# Side-chain swaps in a nanobody against UPF0235 protein JZK55_21320

The target is UPF0235 protein JZK55_21320, from Nitrospirota.

Target sequence: MDLPHIKVKDGIIIQVKVTPRSSKREIAGVEGNIIRIKLTAPPVGGAANEQLIELLSKTLSIKKGNIEIVKGDSSRCKIIKIKGLSEEVLKMRIL

Starting nanobody, numbered sequentially along the chain: QVQLVETGGGLVQPGGSLRLSCTASGFTFSDFGMRWVRQAPGKGLEWLSGISKNGNTTTYADSVKGRFTISRDNAKNTLYLQMNSLQPDDTAVYFCAARRPYSVDPGIPQPPQEYWGQGTQVTVSS

Co-folded model of the target and the binder:
Amino acid sequence: MDLPHIKVKDGIIIQVKVTPRSSKREIAGVEGNIIRIKLTAPPVGGAANEQLIELLSKTLSIKKGNIEIVKGDSSRCKIIKIKGLSEEVLKMRIL
Amino acid sequence: QVQLVETGGGLVQPGGSLRLSCTASGFTFSDFGMRWVRQAPGKGLEWLSGISKNGNTTTYADSVKGRFTISRDNAKNTLYLQMNSLQPDDTAVYFCAARRPYSVDPGIPQPPQEYWGQGTQVTVSS
Repeated sequence: MDLPHIKVKDGIIIQVKVTPRSSKREIAGVEGNIIRIKLTAPPVGGAANEQLIELLSKTLSIKKGNIEIVKGDSSRCKIIKIKGLSEEVLKMRIL
Repeated sequence: QVQLVETGGGLVQPGGSLRLSCTASGFTFSDFGMRWVRQAPGKGLEWLSGISKNGNTTTYADSVKGRFTISRDNAKNTLYLQMNSLQPDDTAVYFCAARRPYSVDPGIPQPPQEYWGQGTQVTVSS
């Protein structure tokens, strides 16, 4: 099963679904065209979004400033743009 | 005493097939995503394929998609690479690698963990 993503001019767009209040922060798997992510923070005050960006940054070795939540700031379902990320690096590092 | 040991390399004629195995010990295999990487003579490392810790998601480099198949058996702590339609430019040392997904358990940050095998030689020549 291939990893869902959309290649754009300067990076990669992914769709994620966040499960807040989990026991740990991790990339939990792929379900259809959505990457499932567990976070420990509650879904308030931007804390979950900050954890999400940090998790992606460390997993993909991409600076936090290059990771943008394009849609779904207050939703569990989010669209994320990652500048400077190639399809090969995404495939290599996300799993 | 983490160990990843690749086996199954060797000499094969063009168009042939090989199945590589990578046996893991010294860590919890099912907590790690796994990958295959190769290094051709005089070249840098080329990532080939990855597989998620539960085996449900696989990725492939374009150069091998359709010819190579990654799989794993968590009960046997073993990673596999089935290589078909081999050509001379597939000649390389093939490495398996384990990478723990970044996570933060409560109270203990988990830095990225990455382990590598020693490699097995694959030579495709008539």

All structures and outcomes here are a model's predictions, plausible but untested by experiment.

1. With P101L+P112I introduced, the binder's predicted affinity holds about steady. In CDR3, Pro101 only grazes target Leu95, whereas leucine reaches target Ile27 and Thr59. Position 112 has no lasting contact either way, and binder Tyr102 loses target Leu55, which may offset the new packing. The starting design remains the template, the best design so far, on which the next variant is built.

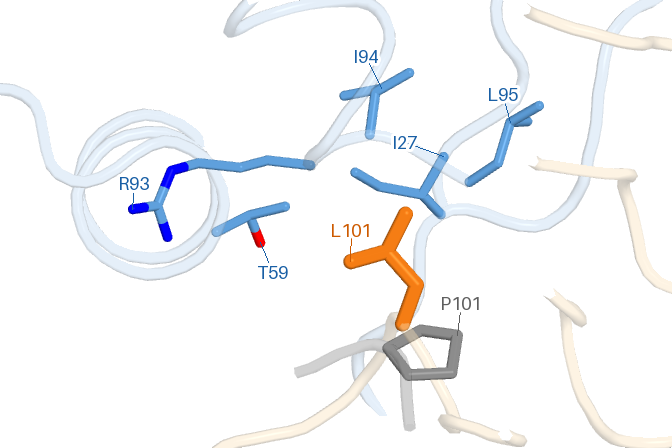
P101L is shown with target Ile27, Thr59 and Leu95, the old side chain in gray, the new in orange and the target's residues in blue. Each close-up shows one of several predicted models, with close polar atoms joined by dashes; the description keeps to bonds found in a majority of the models.

2. The P101L+P106G variant seems, in the model, to bind far more strongly than the template. Leu101 now lies against target Ile27, Thr59 and Ile94, a largely nonpolar patch suited to leucine, while position 106 still just brushes target Ser23. Binder Ser103 and Asp105 gain contact with target Glu26 and Lys24, respectively. Glycine may let CDR3 settle around the leucine, but neither swap is tested alone. Both enter the template.

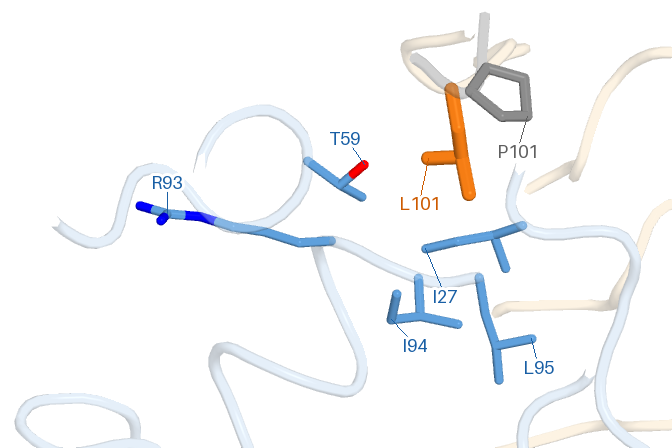
P101L is shown with target Ile27, Thr59 and Ile94.

3. For T58R+S103T, the model expects binding to rise. Position 58 in CDR2 keeps its backbone hydrogen bond to target Met1, and position 103 in CDR3 stays against target Glu26. The gains lie elsewhere: binder Tyr60 and Arg99 form hydrogen bonds with target Lys91 and Thr59, respectively, and Leu101 meets target Leu95. This suggests a small reseating that cannot be assigned to either swap. Both are carried forward.

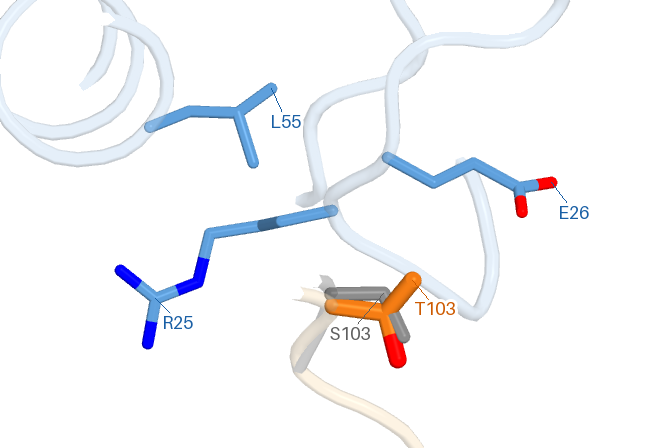
S103T is shown beside target Arg25, Glu26 and Leu55.

4. With T57S installed, the nanobody is predicted to be a superior binder. Thr57 in CDR2 rests against target Val30 and Leu95. Serine keeps these, adds target Gly29 and hydrogen-bonds to the Val30 backbone. Threonine can make that bond too, so the likelier advantage is a closer fit without the methyl group. Framework Asp62 also gains a salt bridge to target Lys91, despite nearing target Glu88. Ser57 joins the template.

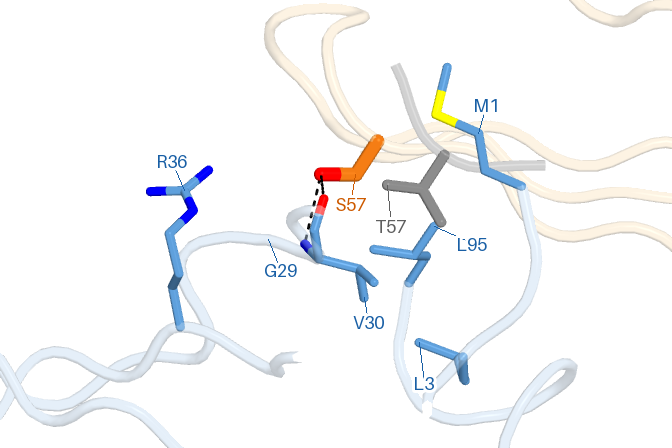
T57S is shown with target Gly29, Val30 and Leu95.

5. With S52F+R99D introduced, computed affinity falls sharply. Ser52 in CDR2 hardly reaches target Leu95, while phenylalanine spreads over it and target Ile27, Ala28 and Gly29. However, binder Ser57 loses Leu95, and aspartate at CDR3 position 99 gives up arginine's hydrogen bond to the target's Arg93 backbone. Crowding by the ring, the charge reversal or both could be responsible, and neither swap is kept.

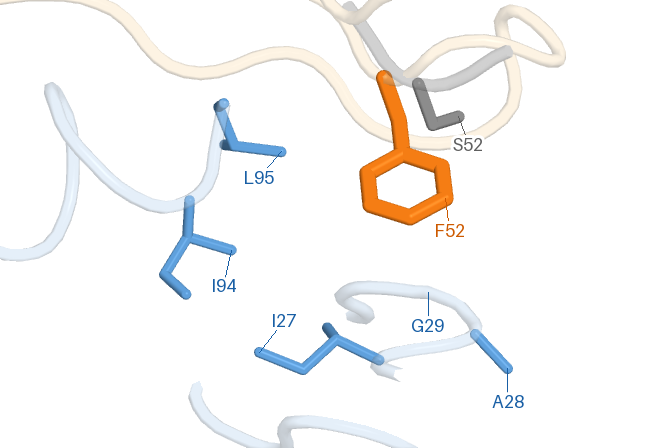
S52F is shown with target Ile27, Ala28, Gly29 and Leu95.

6. The R58T+Y102P variant appears in the model to bind less strongly than the template. Position 58 has only marginal contact either way. In CDR3, Tyr102 lies along target Leu55 and Lys58, whereas proline meets target Lys58 and Thr59. Binder Val104 also loses its backbone hydrogen bond to target Arg25, so proline may distort the loop, though R58T could share the blame. The template stands.

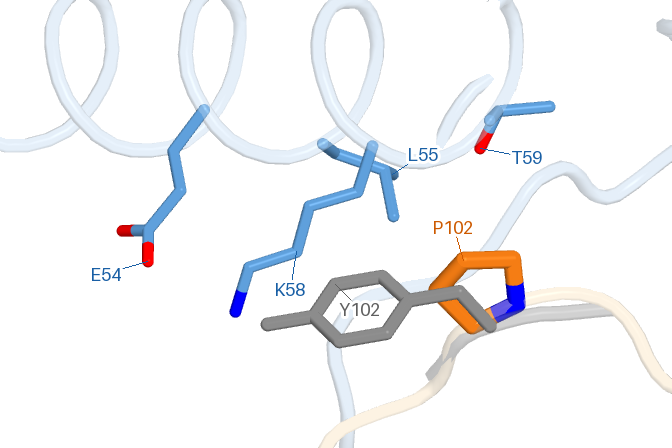
Y102P is shown with target Glu54, Leu55, Lys58 and Thr59.

7. For I51M, the model expects binding to fall steeply. Ile51 in CDR2 only skims target Leu95 and methionine makes no stable contact, so direct contacts do not explain the size of the loss. Binder Trp47 loses target Met92 and Ser57 loses target Leu95, hinting that the branched isoleucine supports the binding surface from within. Ile51 stays.

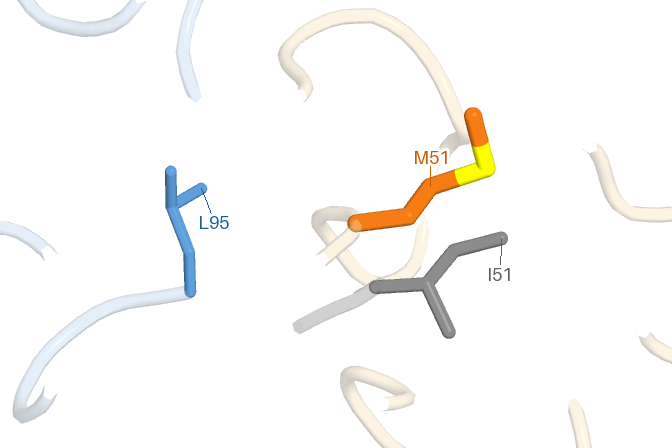
I51M is shown near target Leu95.

8. With K53R+V104M installed, the nanobody is predicted to be a far inferior binder. Arginine at CDR2 position 53 keeps lysine's salt bridge to target Glu26 and its proximity to the like-charged target Lys24. Methionine at CDR3 position 104 keeps valine's packing and backbone hydrogen bond with target Arg25. These unchanged contacts leave the drop unexplained, and both swaps are discarded.

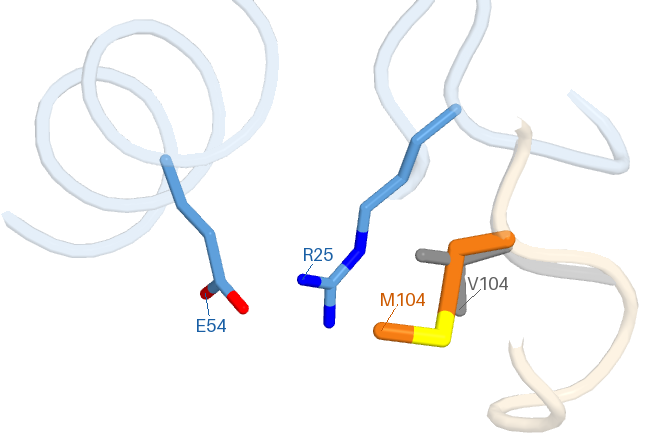
V104M is shown with target Arg25 and Glu54.

9. With T103Q introduced, predicted affinity rises. Thr103 sits against target Glu26, whereas glutamine only brushes target Lys24, Arg25 and Glu26, so no firm new contact accounts for the gain. A longer, flexible polar side chain may simply be more comfortable beside this charged stretch. Gln103 enters the template.

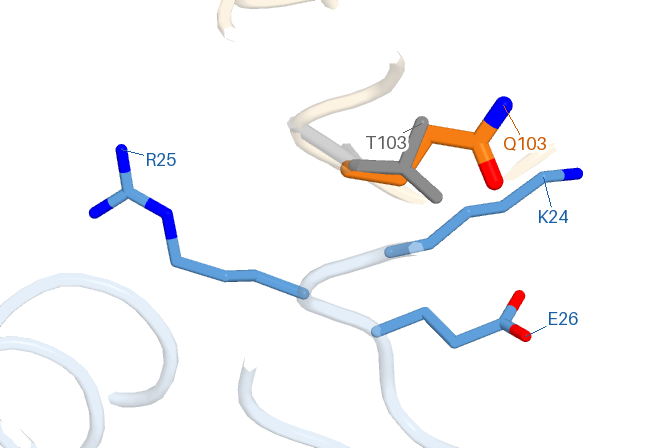
T103Q is shown beside target Lys24, Arg25 and Glu26.

10. As modelled, the S57T+R58T variant seems to bind less strongly than the template. Both swaps restore starting residues. Thr57 keeps the hydrogen bond to target Val30 but loses target Gly29, while Thr58 makes a backbone bond to target Met1, which arginine only grazes in the template. The result fits the preference for serine in variant 4, although the share of R58T is unknown. Ser57 and Arg58 remain.

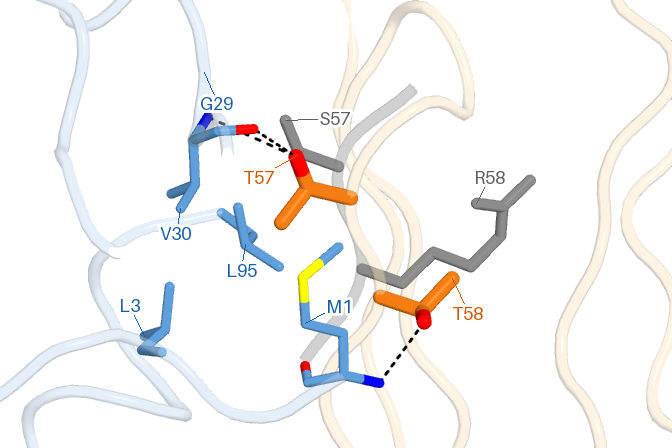
S57T+R58T is shown with target Met1, Gly29, Val30 and Leu95.

11. For V104F+D105S, the model expects a large fall in binding. Phe104 preserves valine's interactions with target Arg25 and extends to target Glu54, while Ser105 rests against target Lys24 as aspartate does. Binder Tyr102, however, loses its hydrogen bond to Glu54 and its contact with target Leu55. The new ring plausibly intrudes on the tyrosine's site. The template is unchanged.

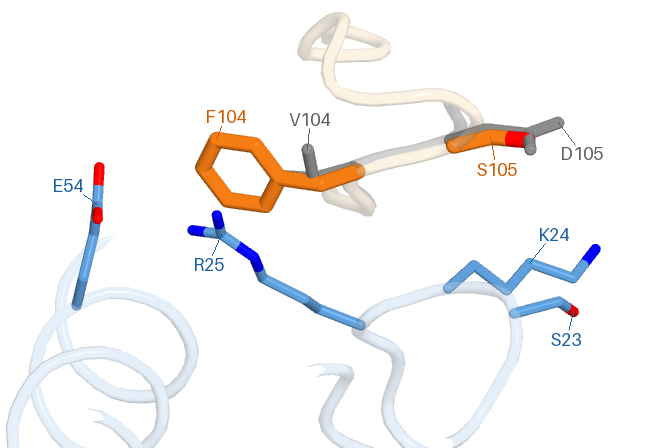
V104F+D105S is shown with target Lys24, Arg25 and Glu54.

12. With G50I+Y102L installed, the nanobody is expected to be a much poorer binder. The model cannot place it reliably on the target, so there are no new contacts to read. In the template, Gly50 in CDR2 lightly touches target Leu95, and Tyr102 engages target Glu54, Leu55 and Lys58. Isoleucine may not fit, and leucine lacks tyrosine's ring and hydroxyl, but their effects cannot be separated. Neither is kept.

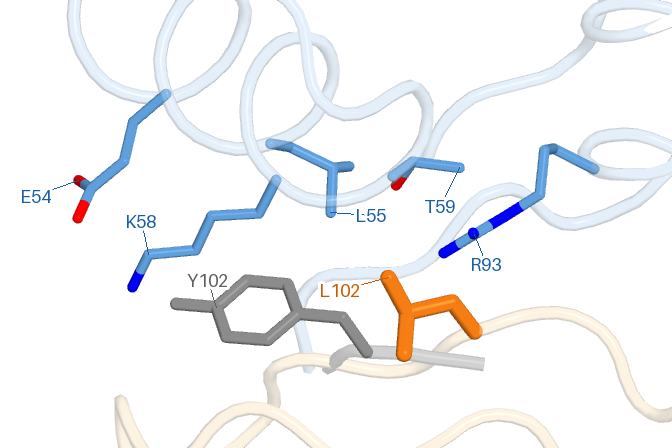
Y102L is shown with target Glu54, Leu55 and Lys58.

13. With D105S introduced, computed affinity stays about the same. Serine lies against target Lys24 just as aspartate does, so the negative charge seems dispensable. This points to V104F as the main cause of the loss in variant 11. The template retains Asp105.

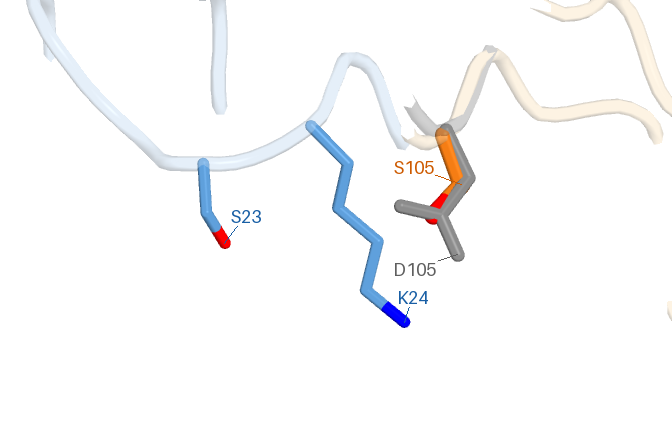
D105S is shown beside target Ser23 and Lys24.

14. The R35W variant is predicted to bind less strongly than the template. Arg35 in CDR1 hydrogen-bonds to the backbone of target Met92 and Leu95. Tryptophan keeps the Met92 bond and leans on that residue, but loses the bond to Leu95. Binder Ser57 also loses target Gly29, and Tyr102 its bond to target Glu54. Arginine's reach and charge probably suit the oxygens at the target's C-terminus better, and Arg35 stays.

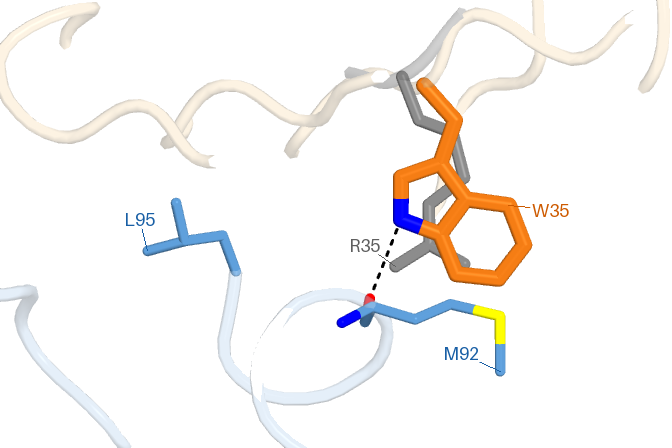
R35W is shown with target Met92 and Leu95.

15. For S57I+D105S, the model expects binding to fall a long way. Ile57 keeps target Val30 and Leu95 and adds target Met1, Asp2 and Leu3, but loses Gly29 and the hydrogen bond to Val30. Binder Thr59 and Tyr60 also lose their bonds to target Lys91. Ser105 still meets target Lys24 and is neutral alone, so the bulky, nonpolar isoleucine is the likely cause. The template stands.

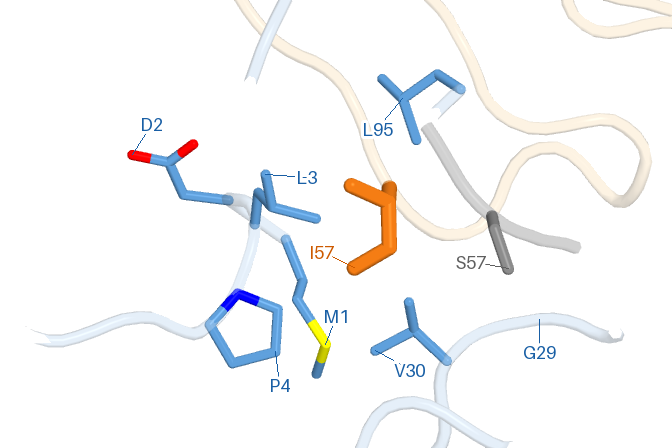
S57I is shown with target Met1, Asp2, Leu3, Gly29 and Val30.

16. With R58I+Q103S installed, the nanobody is predicted to be a far weaker binder. Ile58 loses arginine's glancing contacts with target Met1 and Leu95, while Ser103 settles against target Glu26, which glutamine only brushes. Binder Trp47 shifts from target Met92 to Leu95, Ser57 loses Leu95, and binder Thr59 loses its bond to target Lys91. The interface seems to slip, though neither swap can be singled out. Both are dropped.

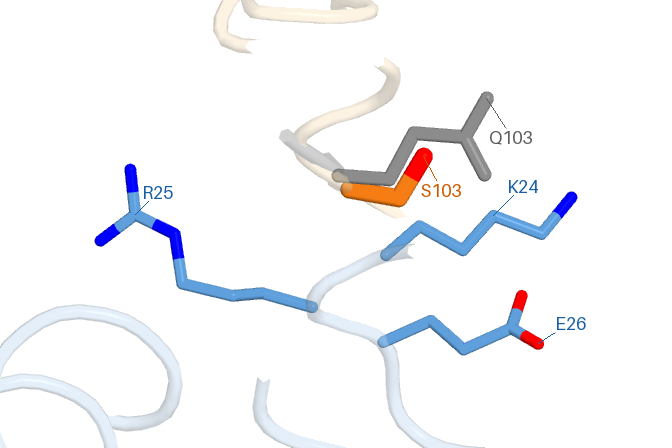
Q103S is shown beside target Lys24, Arg25 and Glu26.

The best design overall is variant 9. It differs from the start by T57S+T58R+P101L+S103Q+P106G and is predicted to bind far more strongly.

Final sequence: QVQLVETGGGLVQPGGSLRLSCTASGFTFSDFGMRWVRQAPGKGLEWLSGISKNGNSRTYADSVKGRFTISRDNAKNTLYLQMNSLQPDDTAVYFCAARRLYQVDGGIPQPPQEYWGQGTQVTVSS

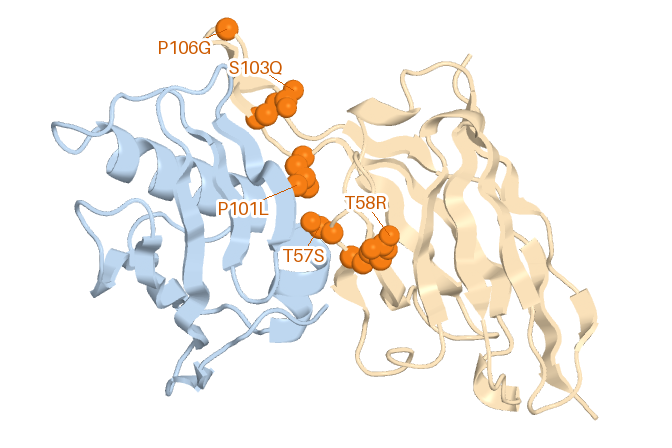
The final complex is shown with the target in pale blue, the binder in pale orange and the side chains that differ from the start as orange spheres.

Against this target, the predictions favor a CDR3 with leucine at 101 for the nonpolar patch around target Ile27 and Leu95, accompanied by glycine at 106. They favor tyrosine at 102 for target Glu54, Leu55 and Lys58, and a compact valine at 104, whose backbone pairs with target Arg25. Glutamine is preferred at 103, while 105 accepts aspartate or serine.

Outside CDR3, they favor a small hydrogen-bonding serine at 57 against target Gly29 and Val30, and arginine at 35 for the target's C-terminal backbone. Ile51 is worth keeping despite little direct contact, as perhaps is Arg58, which is never tested alone. Binder Trp47, Thr59, Tyr60 and Asp62 gather around target Lys91, while binder Lys53 and Lys65 form salt bridges with target Glu26 and Asp2, respectively.

The predictions disfavor extra bulk at 57 and 104, as well as the paired swaps that enlarge 50 or 52 or remove Arg99 or Tyr102. In these models, added nonpolar contact repeatedly fails to pay when it comes at the cost of existing hydrogen bonds.